# Editing a minibinder against an archaeal HTH bat-type protein

The target is an archaeal protein containing a bat-type helix-turn-helix (HTH) domain.

Its sequence, which may be only part of the full protein, is: MREVRVRYSGAQLMRTDFKELLDICERITLMGTIWRDNEEGFLRQIFEIRMMEGQVIDSINDVHFMQIEDVLSVREEKGRVIHTAVVRNYHELGLIGGVIETAVVVPGSCIGRSEAVVIIRGSPEGCKQMVEGLRLWREPNSISVVDSTPEDMDYFTKDLTDARITAFAAAWKMGYYENPRKSSPTEIASSIGISRVTLTGHLRSIENHLASLMAKRLNL

The binder begins as this 68-residue helical miniprotein: MKYKSILELLGALSSFPERVESIDDDISDDEVEEILEEAVEYAKKEGNKFYYRLAKFLLRVFREEAAR

On one side of the target's site, a strand-loop-strand segment runs from Arg36 to Leu43. Beside it lies a largely helical surface where nonpolar Leu95, Ile96, Val99, Ile100, Leu136 and Trp137 are accompanied by polar Glu92, Lys128, Gln129 and Glu132. The binder faces this site with helices 1 and 4.

Every structure and outcome here is a computed prediction, and binding has not been measured. Each design is compared with the parent sequence, meaning the best one so far.

## 1. R53K/V61D

In helix 4, the binder's Arg53 hydrogen-bonds to the backbone of target Gly41 and Tyr90 and rests against Tyr90 and Leu95, while its Val61 touches target Leu136. The design ranks far lower, and the binder has no reliable placement. Lysine may fail to replace arginine's hydrogen bonds, or aspartate may sit poorly against leucine, but the effects cannot be separated.

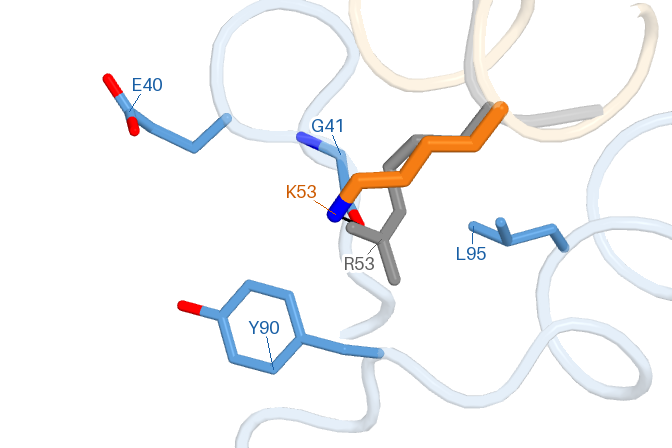
R53K is shown with the old side chain in gray, the new one in orange, and target Glu40, Gly41, Tyr90 and Leu95 in blue. Here and below, any dashes link polar atoms that lie close in one sampled model; the description keeps to bonds found in a majority of the models.

## 2. E65M

Glu65, near the end of the binder's helix 4, makes no lasting contact with the target. With methionine there, the ranking is essentially unchanged, and the parent sequence stays. Met65 finds no steady partner either, which probably explains the indifference.

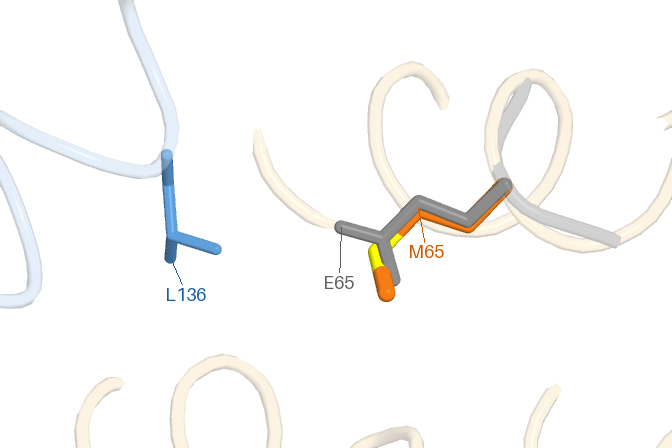
E65M is shown with target Leu136.

## 3. R53N

This edit changes only the binder's Arg53, which reaches target Gly41, Tyr90 and Leu95. The result ranks far lower, with no dependable model of the complex. Asparagine may be too short for arginine's backbone partners and too polar to compensate against Leu95.

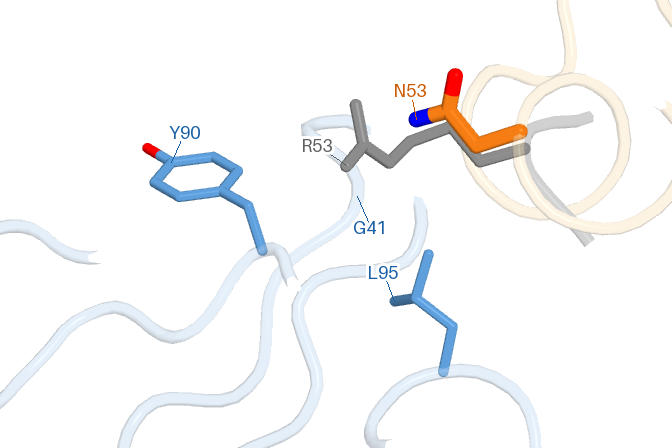
R53N appears beside target Gly41, Tyr90 and Leu95.

## 4. F50H

The binder's Phe50, in helix 4, nestles among target Arg36, Asn38, Gly41, Phe42, Leu43, Leu95 and Gly98, and its backbone hydrogen-bonds to that of Asn38. Histidine ranks far lower. Its contacts are uncertain, but a smaller, more polar ring probably fills this pocket poorly.

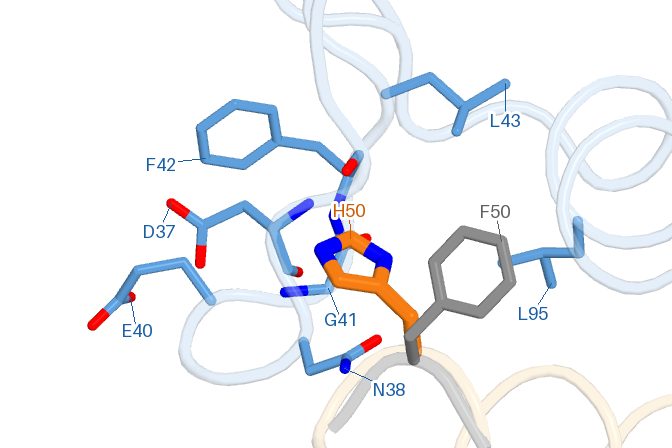
F50H is laid onto the earlier design's pose, among target residues including Asn38, Phe42, Leu43 and Leu95.

## 5. F50N

Asparagine now replaces the same binder ring, wedged between the target's strands and Leu95. Again the design ranks far lower, and no convincing arrangement emerges. Burying an amide costs its hydrogen bonds to water, and this one likely offers too little surface in return.

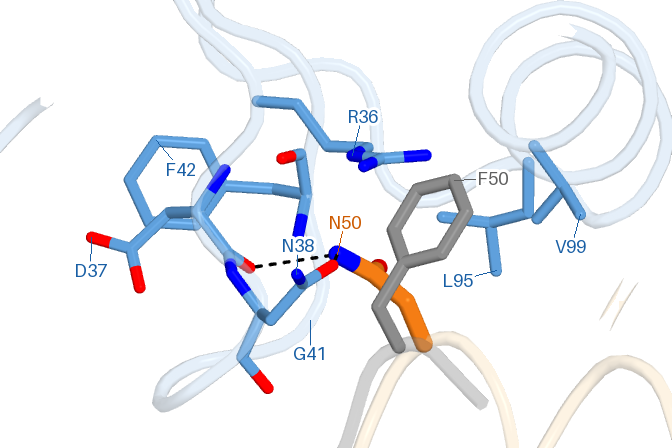
F50N is drawn with target residues including Arg36, Asn38, Phe42 and Leu95.

## 6. L9K

Leu9, in the binder's helix 1, leans on target Ile100. The lysine design ranks lower and leaves the binder's position unresolved. A plausible cause is the charge brought up to a nonpolar patch.

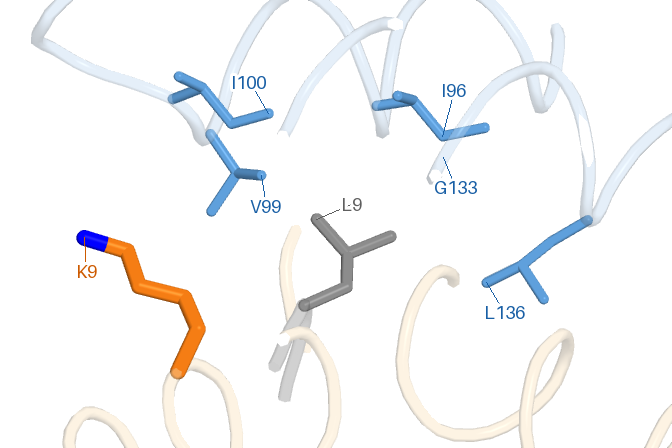
L9K is overlaid on the earlier design's pose, near target Ile96, Val99, Ile100, Gly133 and Leu136.

## 7. F57K

From helix 4, the binder's Phe57 lies against target Glu92, Ile96, Leu136 and Trp137. Swapping in lysine lowers the ranking, and the new contacts cannot be trusted. Although lysine could in principle pair with Glu92, the mostly hydrophobic surroundings seem to prefer a ring.

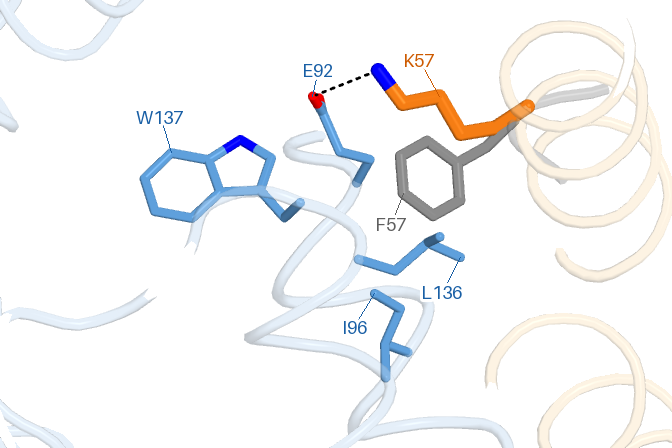
Target Glu92, Ile96, Leu136 and Trp137 are shown around F57K.

## 8. L58F

The binder's Leu58, also in helix 4, only grazes target Leu136. Phenylalanine ranks lower, without a well-defined complex. So marginal a contact does not explain the drop, though extra bulk might disturb how the helix sits.

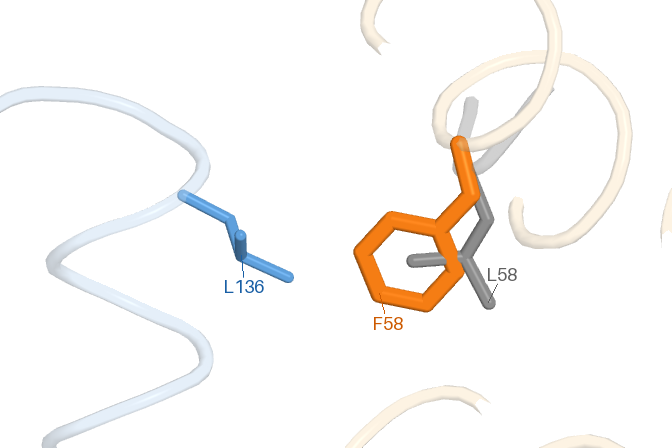
L58F is superimposed on the earlier design's pose, with target Leu136.

## 9. L58W

Here tryptophan replaces binder Leu58, at the fringe of target Leu136. This design also ranks lower and cannot be placed with confidence. Together, the two aromatic edits suggest limited room at position 58.

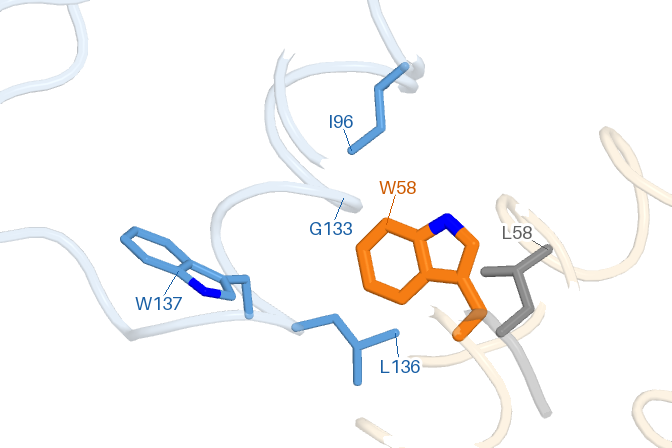
L58W appears with target Ile96, Gly133, Leu136 and Trp137.

## 10. F50L/F57Y

Two binder rings change together: Phe50, beside the target's strands, and Phe57, against its Ile96, Leu136 and Trp137. The pair ranks far lower, and the docking is uncertain. Leucine may underfill the pocket, or tyrosine may bury an unpaired hydroxyl; this design alone cannot assign blame.

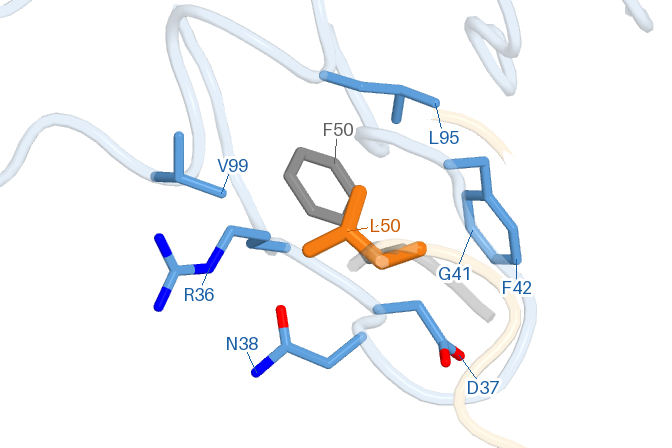
F50L is shown among target residues including Arg36, Asn38, Phe42 and Leu95.

## 11. P17A

Pro17 sits in the binder's helix 2 and has no steady contact with the target. Alanine ranks far higher, and P17A enters the parent sequence. Ala17 has no regular target partner either, but binder Glu8 gains a backbone hydrogen bond with target Gln129. Proline lacks the amide hydrogen that helical bonding uses, so alanine may help indirectly by steadying the fold.

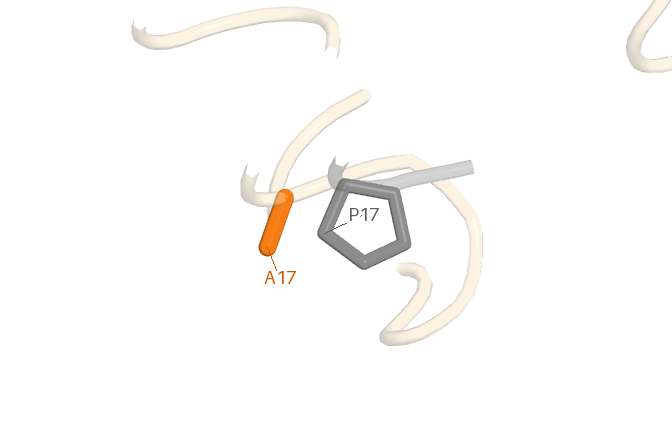
P17A is shown with no target residue near enough to draw.

## 12. K49N/R53L

At the start of helix 4, binder Lys49 bonds backbone to backbone with target Asn38, touches Glu39 and forms a salt bridge with Glu40. Binder Arg53 engages target Gly41, Tyr90 and Leu95. Replacing both gives a design that ranks far lower.

Asn49 keeps the Asn38 bond and adds one to the Glu39 backbone, but the salt bridge goes, and Leu53 retains only Leu95. Binder Glu8 and Leu54 also lose hold of target Gln129 and Leu95, respectively. The lost polar interactions may be responsible, though neither edit is isolated.

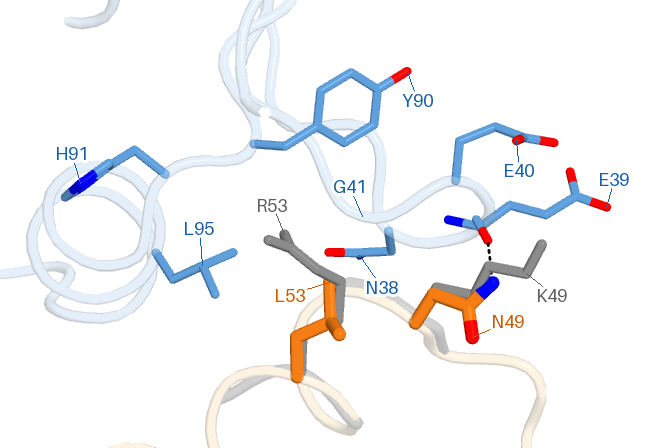
K49N/R53L is drawn with target residues including Asn38, Glu39, Glu40, Tyr90 and Leu95.

## 13. N48E

Asn48, in the binder loop before helix 4, rests on target Asn38. With glutamate, the design ranks lower. Glu48 scarcely reaches Asn38, binder Glu8 loses its bond to target Gln129, and binder Phe50 slips off target Val99. The added negative charge may be unwelcome near the target's Asp37, Glu39 and Glu40.

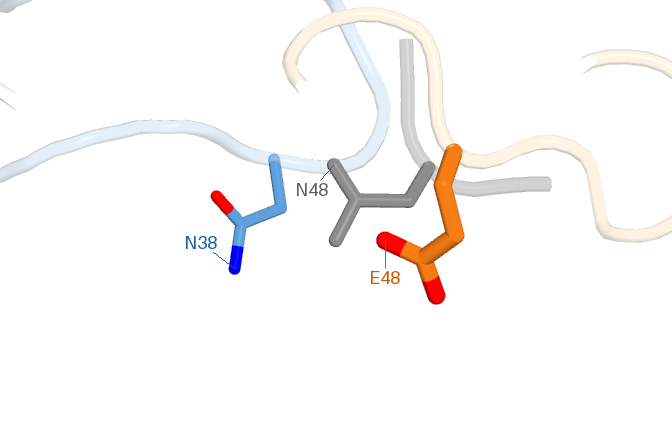
N48E appears next to target Asn38.

## 14. I6M/V61F

The binder's Ile6 and Val61 touch target Leu136 from helices 1 and 4. The edited design ranks far lower, with no trustworthy binding geometry. Either replacement, or both, could crowd Leu136.

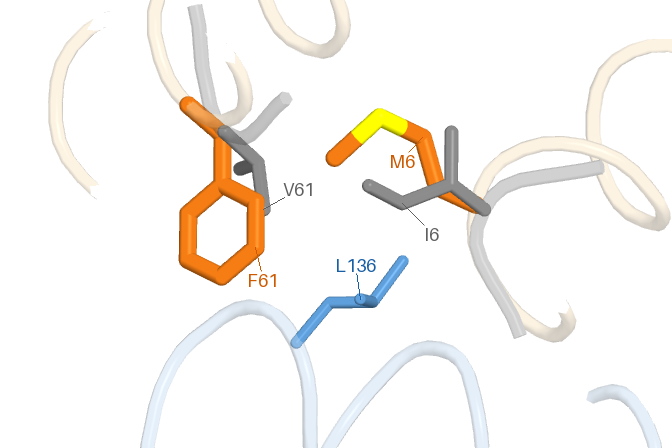
I6M/V61F is shown with target Leu136.

## 15. A12N/E65M

Ala12, in the binder's helix 1, touches target Val99, while binder Glu65 has no steady partner. This combination ranks far higher, and both edits join P17A in the parent sequence.

Asn12 keeps Val99, reaches target Ile100 and hydrogen-bonds to Gln129. Met65 merely brushes target Leu136, and binder Phe50 loses contact with Val99. Because E65M alone made little difference in design 2, Asn12 is the likelier contributor, although that test used an earlier parent sequence.

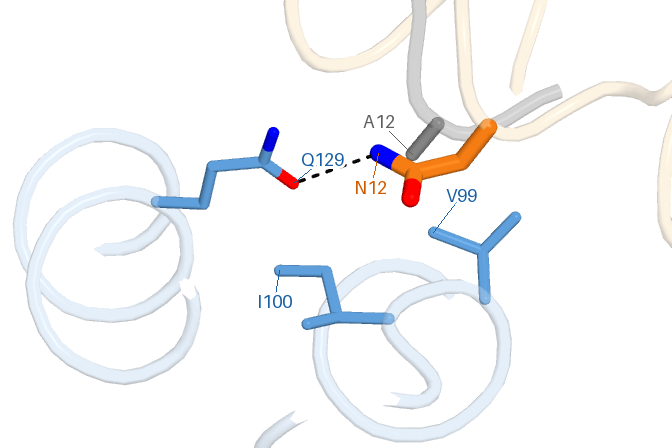
A12N is drawn with target Val99, Ile100 and Gln129.

## 16. F50L

Leucine is now the sole edit at binder Phe50, in the pocket between the target's strands and helix. The design ranks far lower. Leu50 holds the backbone bond and still touches target Arg36, Asn38 and Leu95, but not Gly41, Phe42, Leu43 or Gly98. Binder Arg53 also loses target Tyr90. Alongside histidine and asparagine, this suggests the pocket needs both size and nonpolar character.

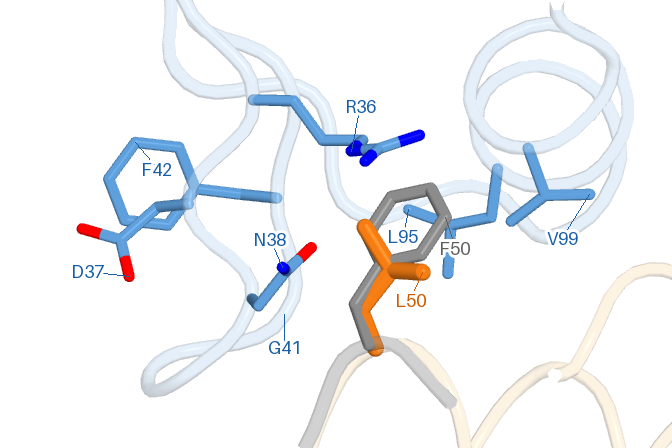
Target residues including Arg36, Asn38, Gly41, Phe42 and Leu95 are shown around F50L.

## 17. R53T

Threonine replaces binder Arg53, which still hydrogen-bonds to target Gly41 and Tyr90 and lies along Leu95. The design ranks higher, and the edit is kept.

Thr53 gives up those bonds and sits against target Glu92 and Leu95. Binder Lys49 gains target Gly41, binder Phe50 gains target Asp37, and binder Leu9 trades target Ile100 for Gln129. The binder's Ile6 leaves target Leu136, and its Lys4 is no longer near the like-charged target Lys128.

A compact, branched side chain may let the binder settle differently. Asparagine ranked far lower here, as did lysine and leucine in paired edits, but all had earlier parent sequences, so the benefit may depend on the other retained edits.

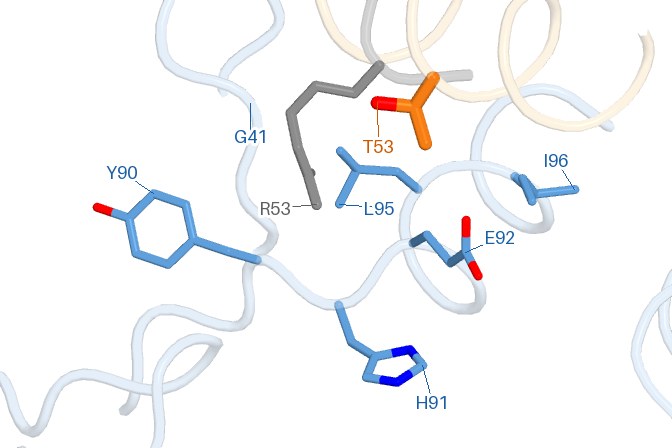
R53T appears with target Gly41, Tyr90, His91, Glu92, Leu95 and Ile96.

## What this target wants from a binder

The best design carries A12N/P17A/R53T/E65M and ranks far higher than the start, with a confidently predicted interface.

Its sequence is: MKYKSILELLGNLSSFAERVESIDDDISDDEVEEILEEAVEYAKKEGNKFYYTLAKFLLRVFREMAAR

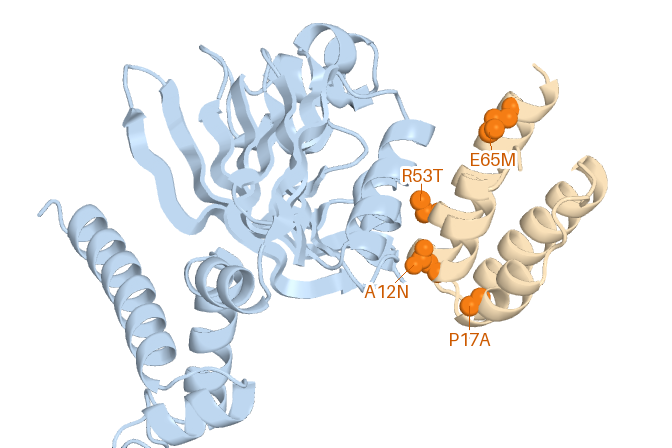
The whole final complex shows the target in pale blue and the binder in pale orange, with side chains that differ from the start as orange spheres.

The predictions favor an interface carried by the binder's helix 4. Phe50 fills the pocket beside the target's strands, and Phe57 covers target Ile96, Leu136 and Trp137. Binder Tyr51, Leu54 and Val61 extend this nonpolar cover. At its edges, binder Lys49 bonds to the backbone of target Asn38, and binder Arg60 forms a salt bridge with target Glu92, though none of these supporting residues is tested alone.

Elsewhere on the binder, the models prefer asparagine at 12, within hydrogen-bonding reach of target Gln129, helix-friendly alanine at 17 and, in that setting, threonine at 53. Position 65 appears tolerant. They disfavor smaller or more polar residues at 50, lysine at 9 or 57, glutamate at 48, asparagine at 53 and bulky rings at 58.